The target is a bacterial cupin type-2 domain-containing protein.

Target sequence: MNVIRLKDAPTYHPPGHVDMRCLRVQGKEAGPSDGLVMNLCHLLPGGSTGMDASPVEKMYLVLEGRVTISNGETEVELDRWDSVRIAAHEPRLVENRTNVPATVLLAMPDPARPAPS

Starting minibinder, 65 residues: GVDEEEVERIVEELAKKNIKTYLETLRRFGPNEDFGEYLEERYEAYVRLLYKNLRRYVREALAAR

Every structure and every effect on binding described here came from a calculation on the interface, and none from an experiment.

## Mutant 1: T21L

The mutation T21L, in the binder's first helix, left predicted binding essentially unchanged. Thr21 had rested against Val100 of the target, and leucine did the same. The threonine hydroxyl therefore seemed dispensable, while a larger hydrophobic side chain brought no evident benefit. The starting sequence remained the working design, the one on which the next mutant was built and against which it was judged.

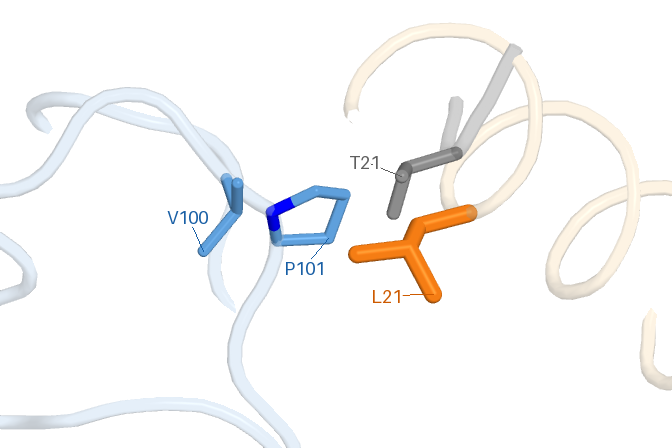
The T21L site, with the old side chain in gray, the new one in orange, and target residues Val100 and Pro101 in blue. Each close-up shows one of several predicted models, with close polar atoms joined by dashes; the discussion ignores those that don't recur across predictions.

## Mutant 2: F29S+F35Y

F29S+F35Y was disfavored by the calculation and was dropped. In helix 1 of the binder, Phe29 had covered the target's Leu6, Leu40 and His42, while Phe35 in helix 2 had met the target's Arg21 and His42. The mutant could not be placed reliably on the target. Serine removed most of a hydrophobic side chain and tyrosine added a hydroxyl that needed room and a partner, so either might have been responsible.

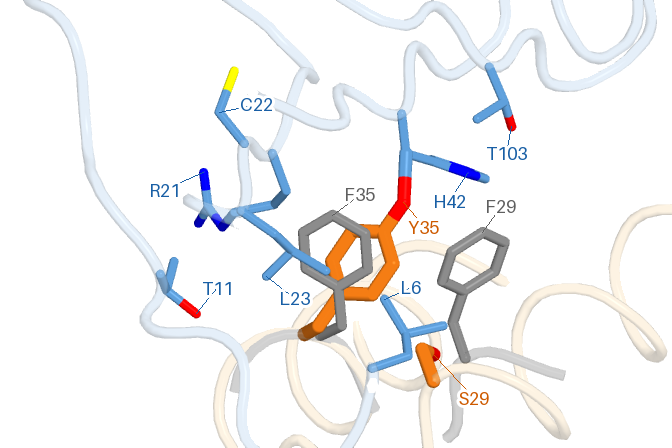
F29S+F35Y, shown with target residues including Leu6, Arg21, Leu23 and His42.

## Mutant 3: F29Y

With F29Y, predicted binding was stronger. The new tyrosine stayed against the target's Leu6 and His42 and, although it gave up Leu40, it reached Glu64 and formed a hydrogen bond with it. Elsewhere on the binder, Asn32 gained contact with target Leu6 and Leu23, and Asn53 lost its hydrogen bond to target Asn99.

Tyrosine probably suited this site because it kept a ring on the nonpolar surface while offering a hydroxyl to the neighboring carboxylate. The F29Y mutant became the working design.

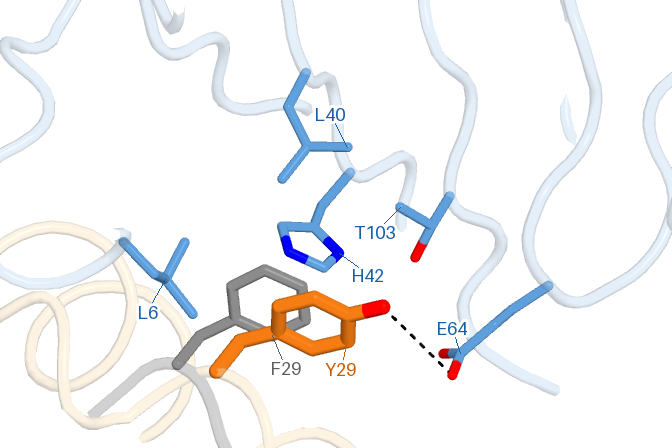
F29Y among target residues Leu6, Leu40, His42, Glu64 and Thr103.

## Mutant 4: N18H+L49V

The pair N18H+L49V was predicted to impair binding and was not kept. Asn18, in binder helix 1, had touched the target's Val100, and histidine touched Asn99 as well. In helix 2, Leu49 had only grazed the target's Pro45, and the shorter valine made no lasting contact. The binder's Asn32 also lost its packing against target Leu6 and Leu23. The cost could not be assigned to either mutation alone.

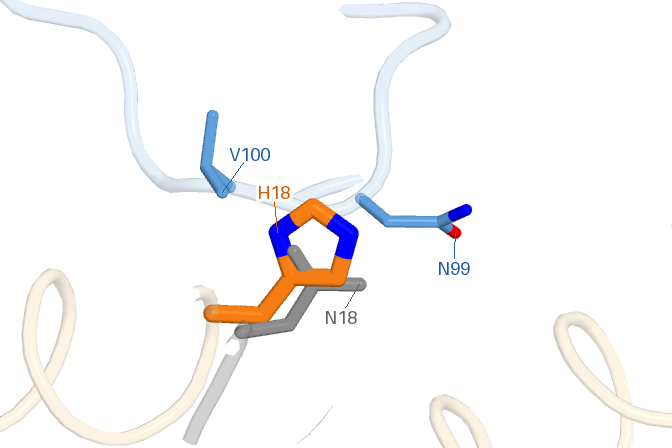
N18H beside target residues Asn99 and Val100.

## Mutant 5: R42F

Predicted binding was much weaker with R42F, which was set aside. Arg42, in binder helix 2, had formed a salt bridge with the target's Asp19 while lying against Leu44. Arginine can do both jobs because its charged tip sits on a hydrocarbon stalk. No dependable bound structure emerged for the mutant, but phenylalanine had no way to replace the charge pair, a likely reason for the loss.

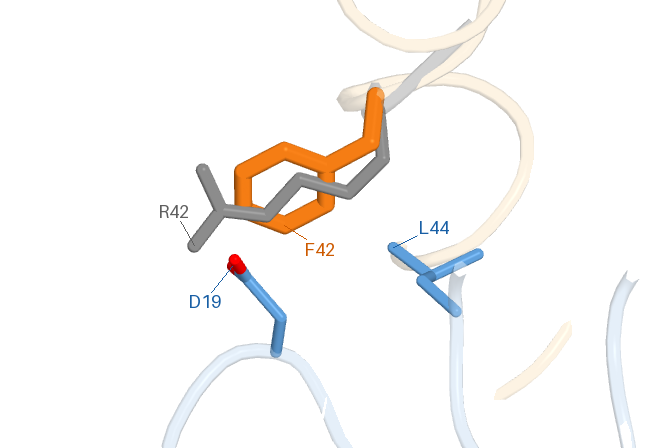
R42F with target residues Asp19 and Leu44.

## Mutant 6: N32Y

The calculation strongly disfavored N32Y, and the working design kept its asparagine. From the loop between the binder's helices, Asn32 had hydrogen-bonded to the target backbone at Leu6 and Ala9 and nestled against Leu6 and Leu23. Backbone hydrogen bonds demand a polar group at a precise distance and angle. The mutant's position on the target was uncertain, but a long, rigid tyrosine seemed unlikely to reproduce the geometry of a short amide.

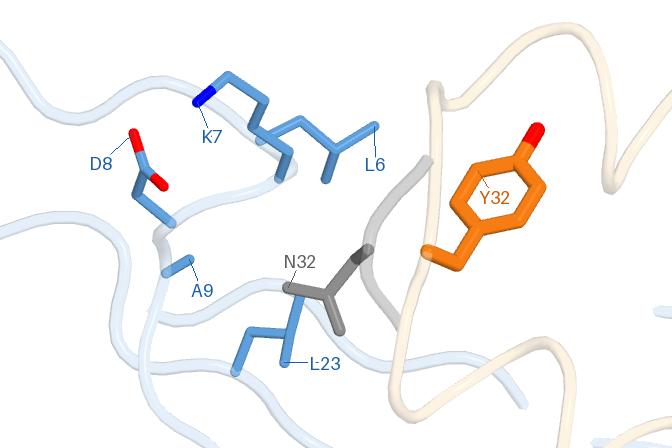
N32Y laid onto the working design's pose, with target residues Leu6, Lys7, Asp8, Ala9 and Leu23.

## Mutant 7: L49M

L49M made no appreciable difference to predicted binding. Methionine settled against the target's Pro45, which the binder's Leu49 had only brushed, and the binder's Tyr29 picked up a contact with target Leu40. These additions did not translate into a gain, suggesting that position 49 lay at the margin of the interface. Leucine was retained.

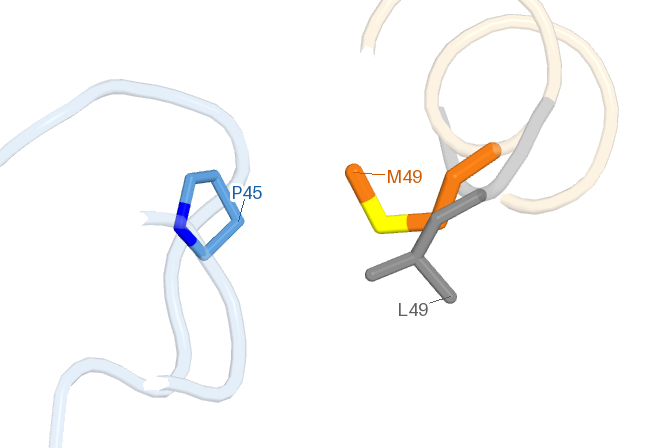
L49M next to target residue Pro45.

## Mutant 8: T21D

The T21D mutant was expected to be a far weaker binder and was discarded. The binder's Thr21 had leaned on target Val100, whereas the aspartate variant yielded no trustworthy complex. Since leucine had been tolerated here, size was an unlikely explanation. More plausibly, a carboxylate beside valine would have had to shed water without gaining a polar partner in return.

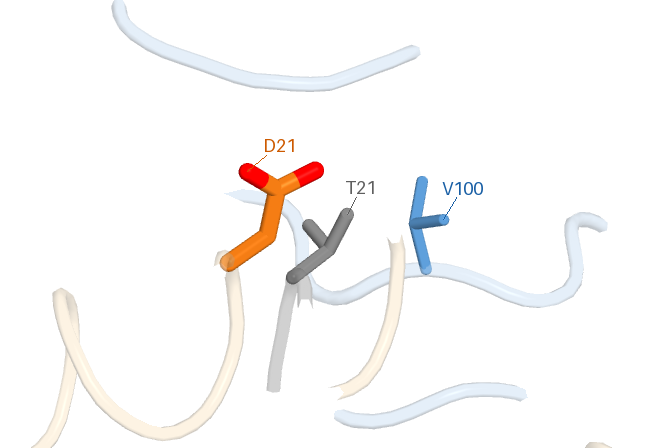
T21D next to target residue Val100.

## Mutant 9: F35Q

F35Q sharply reduced predicted binding and was not carried forward. In the working design, Phe35 had lain against the target's Arg21, Leu23 and His42. The calculation found no convincing placement with glutamine. Although arginine and histidine are polar, the stalk of one and the ring face of the other offer packing surface, so together with leucine they probably made a site better suited to a hydrophobic group than to an amide.

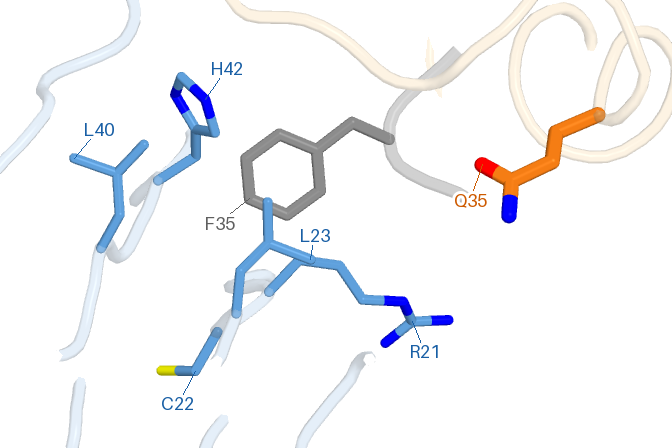
F35Q laid onto the working design's pose, with target residues Arg21, Cys22, Leu23, Leu40 and His42.

## Mutant 10: Y22E+L49R

Together, Y22E+L49R were predicted to impair binding severely, and neither was kept. Tyr22, in binder helix 1, had sat against the target's Leu44 and Pro101, while binder Leu49 had made only a glancing contact with target Pro45. Both mutations introduced charge near nonpolar residues, and the resulting binding mode was unresolved. Losing the tyrosine ring looked the likelier cause, given its fuller contact, but neither mutation was tested alone.

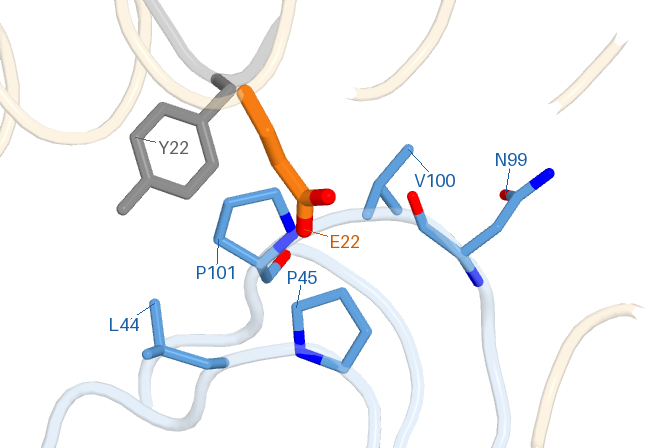
Y22E with target residues Leu44, Pro45, Asn99, Val100 and Pro101.

## Mutant 11: N32L

With N32L, predicted binding was greatly reduced, so Asn32 stayed in the binder. Leucine is close to asparagine in size and shape, but its side chain cannot make the hydrogen bonds that had reached the target backbone at Leu6 and Ala9. Although the mutant had no reliable bound model, the comparison suggested that this loop position needed the amide's chemistry as well as a suitable size.

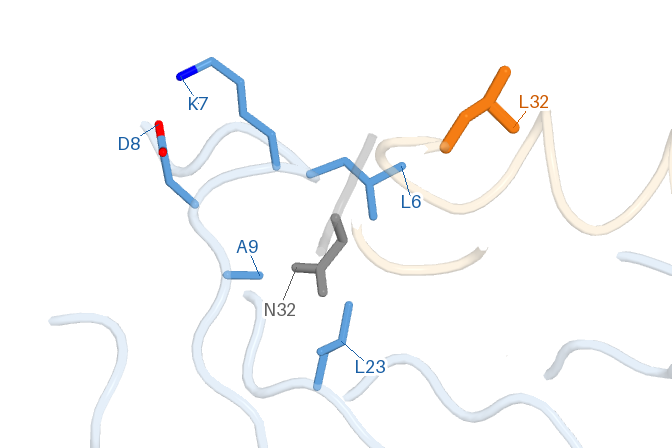
N32L laid onto the working design's pose, near target residues Leu6, Lys7, Asp8, Ala9 and Leu23.

## Mutant 12: R28Y

R28Y gave weaker predicted binding and was left out. Arg28, in binder helix 1, had lain alongside the target's Glu64 and formed a salt bridge with it. Tyrosine lost that interaction and made only faint contact with target Leu6, while the binder's Asn32 lost its packing against the same leucine. The missing charge pair offered the simplest explanation.

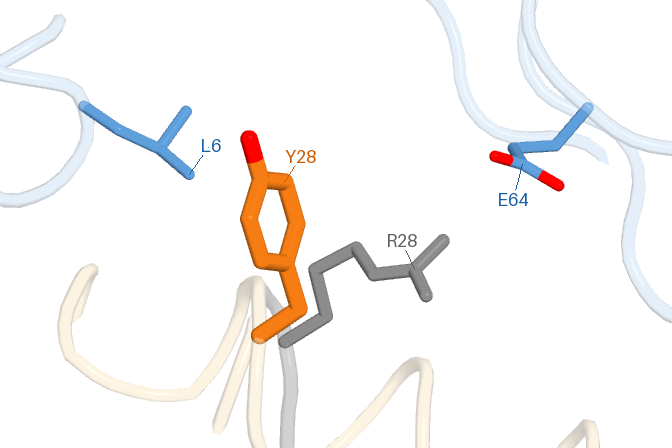
R28Y with target residues Leu6 and Glu64.

## Mutant 13: Y38R+N53E

Y38R+N53E was heavily disfavored by the calculation and went no further. Tyr38, in binder helix 2, had spread over the target's Asp19, Met20, Arg21 and Leu44, hydrogen-bonding to the backbone of the first two. Farther along the helix, Asn53 had scarcely reached target Asn99.

The mutant's contacts could not be established. Arginine at position 38 removed a broad ring and would have brought positive charge near the target's Arg21, which may explain the result, though a contribution from N53E could not be excluded.

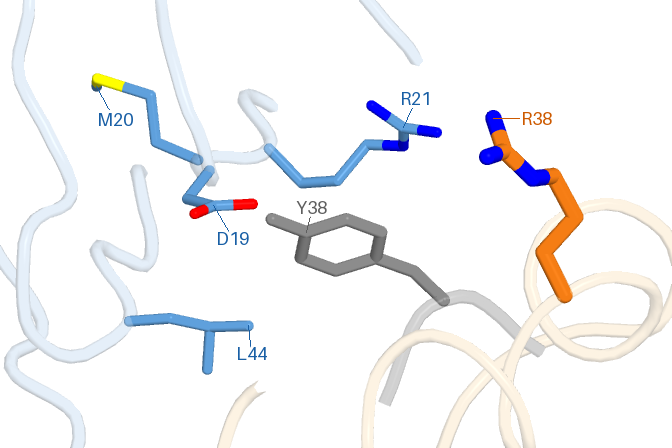
Y38R laid onto the working design's pose, with target residues Asp19, Met20, Arg21 and Leu44.

## Mutant 14: P31W

Predicted binding was far weaker after P31W, and proline was retained. Pro31, in the binder's loop, had merely skimmed the target's Lys7, and the mutant had no well-defined placement, so direct contacts did not explain the size of the effect. One possibility was that proline, by restricting the backbone, helped shape the turn that presented the neighboring Asn32 to the target.

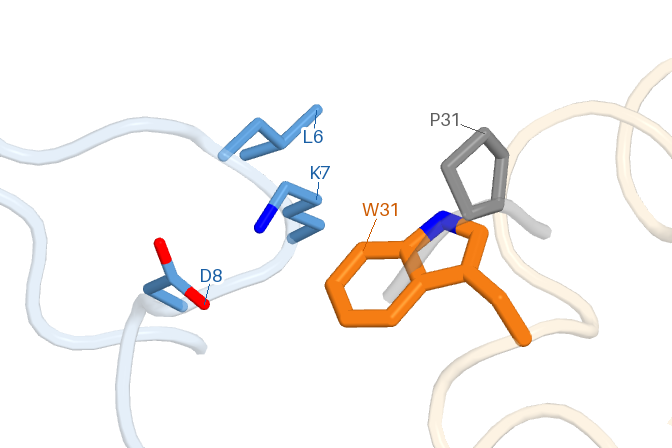
P31W near target residues Leu6, Lys7 and Asp8.

## Mutant 15: Y29L+F35W

The Y29L+F35W mutant was expected to be a much weaker binder and was abandoned. The binder's Tyr29 had contacted target Leu6, His42 and Glu64, and its Phe35 had contacted target Arg21, Leu23 and His42. No credible complex was obtained after the change. Leucine lacked both the ring and the hydroxyl that had bonded to Glu64, and tryptophan may have been too bulky for position 35, but the two effects could not be separated.

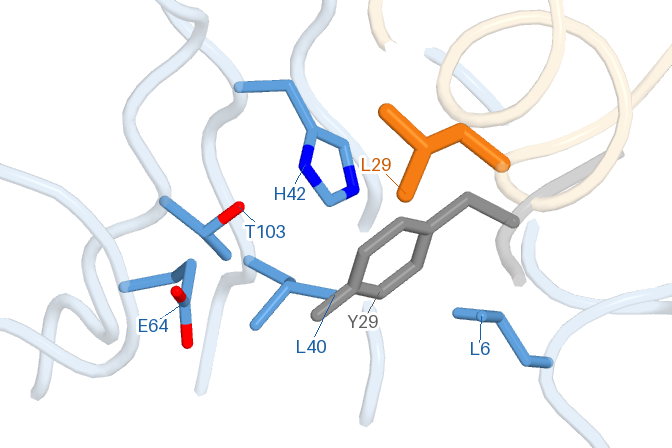
Y29L among target residues Leu6, Leu40, His42, Glu64 and Thr103.

## Mutant 16: P31Y+Y57R

P31Y+Y57R greatly reduced predicted binding, leaving the working design as it was. The binder's Pro31 had been in slight contact with target Lys7, and Tyr57 in helix 2 had no persistent target partner. Those contacts explained little, and the mutant's own were uncertain. Another large loss on replacing Pro31 was consistent with a role in shaping the loop, although Y57R might also have mattered.

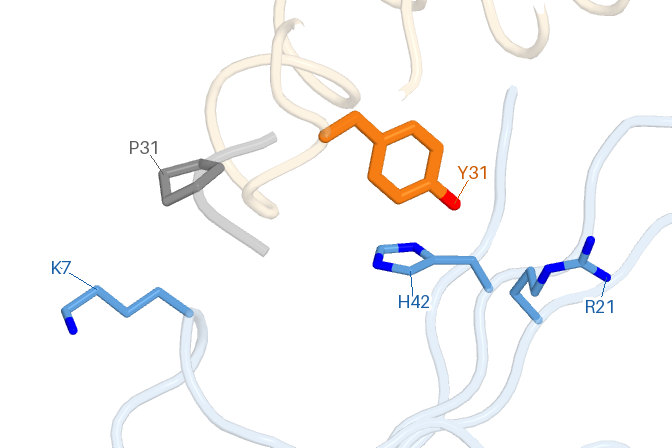
P31Y laid onto the working design's pose, with target residues Lys7, Arg21 and His42.

## Mutant 17: F35I+Y38W

F35I+Y38W greatly improved predicted binding. In binder helix 2, Ile35 kept phenylalanine's contacts with the target's Arg21, Leu23 and His42. Trp38 gave up tyrosine's hydrogen bonds to the target backbone, but still covered Asp19, Met20, Arg21 and Leu44 and now extended to His42. The binder's Tyr29 also gained contact with target Leu40.

Positions 35 and 38 lay about one helical turn apart, so the smaller isoleucine may have made room for the larger indole, with better packing outweighing the lost hydrogen bonds. Neither mutation was tested alone, and the credit belonged to the pair. Both joined F29Y in the working design.

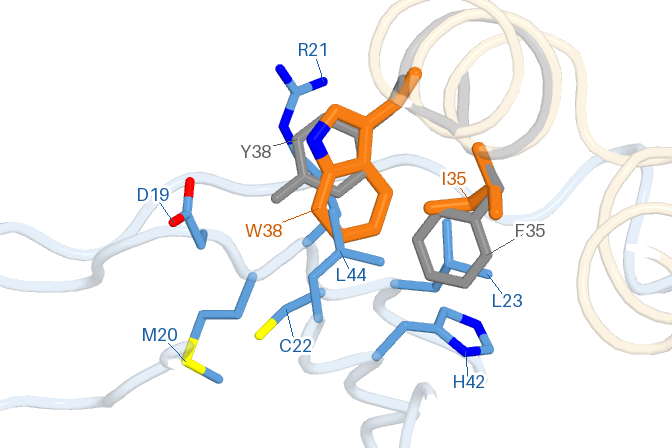
F35I+Y38W with target residues Asp19, Met20, Arg21, Cys22, Leu23, His42 and Leu44.

## Mutant 18: N32Y+R42M

On this new background, N32Y+R42M was strongly disfavored by the calculation and was not adopted. The binder's Asn32 had still been bonded to the target backbone at Leu6 and Ala9, and its Arg42 had still paired with target Asp19. The mutant, which could not be positioned with any certainty, lacked both the amide and the charge. Earlier single mutations at each position had been very costly, so both changes plausibly contributed.

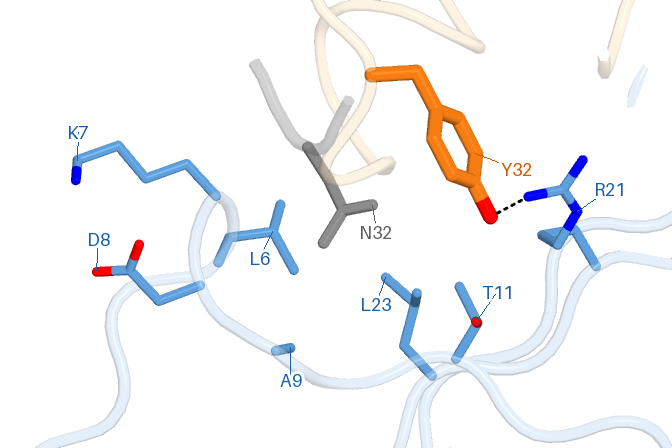
N32Y with target residues including Leu6, Ala9, Thr11, Arg21 and Leu23.

## Mutant 19: N32F

N32F was predicted to impair binding severely and was rejected. No secure bound arrangement was found, and phenylalanine had no side-chain group to replace the hydrogen bonds from binder Asn32 to the backbone of target Leu6 and Ala9. With tyrosine, leucine and phenylalanine all strongly disfavored, the consistent reading was that this position called for a compact hydrogen-bonding side chain.

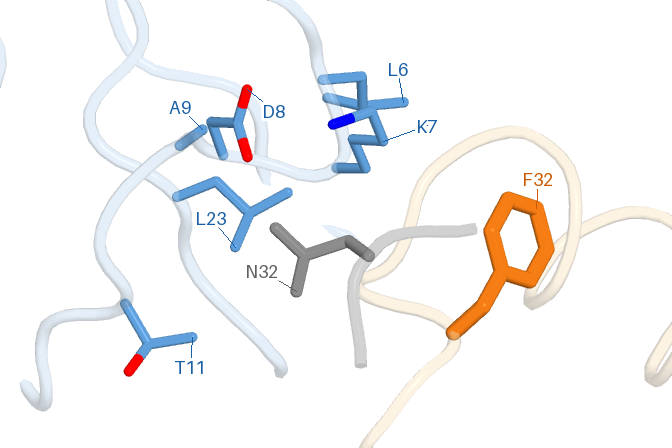
N32F with target residues Leu6, Lys7, Asp8, Ala9, Thr11 and Leu23.

## The resulting design and its interface

The best design of the series carried F29Y+F35I+Y38W. Its predicted binding was far stronger than that of the start, and its interface was modelled with confidence.

Final sequence: GVDEEEVERIVEELAKKNIKTYLETLRRYGPNEDIGEWLEERYEAYVRLLYKNLRRYVREALAAR

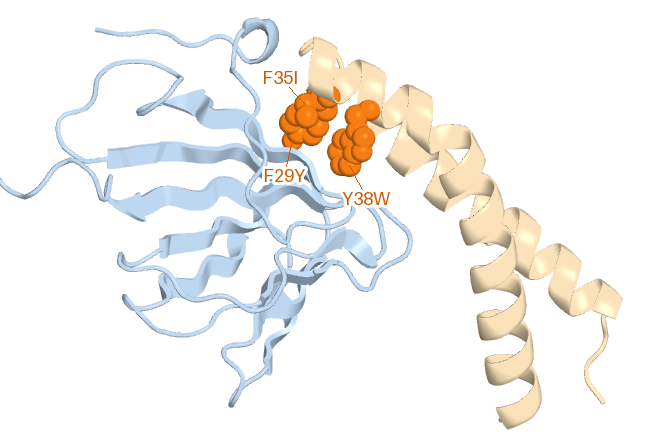
The whole final complex, with the target in pale blue, the binder in pale orange, and the side chains that differ from the start as orange spheres.

At the center of the interface, the predictions favored well-fitted hydrophobic side chains around the target's His42. On the binder these were Ile35 paired with Trp38, together with Tyr29. That tyrosine had hydrogen-bonded to target Glu64 when introduced, though the final model showed only packing, against Leu6, Leu40, His42, Glu64 and Thr103. The binder's Tyr22 extended the nonpolar contact over target Leu44 and Pro101, but its importance was probed only in a double mutant.

Around this center, the calculation favored specific polar partners on the binder: Asn32 for the target backbone at Leu6 and Ala9, Arg42 for target Asp19, and Arg28 for target Glu64. It also favored keeping Pro31 in the binder's loop despite its minimal contact. Binder positions 21 and 49 accepted leucine and methionine, respectively, without gain.

The predictions argued against an acidic side chain at binder position 21, a polar amide at 35, hydrophobic or aromatic replacements for Asn32, bulky rings in place of Pro31, and the exchange of either salt-bridging arginine for an uncharged residue.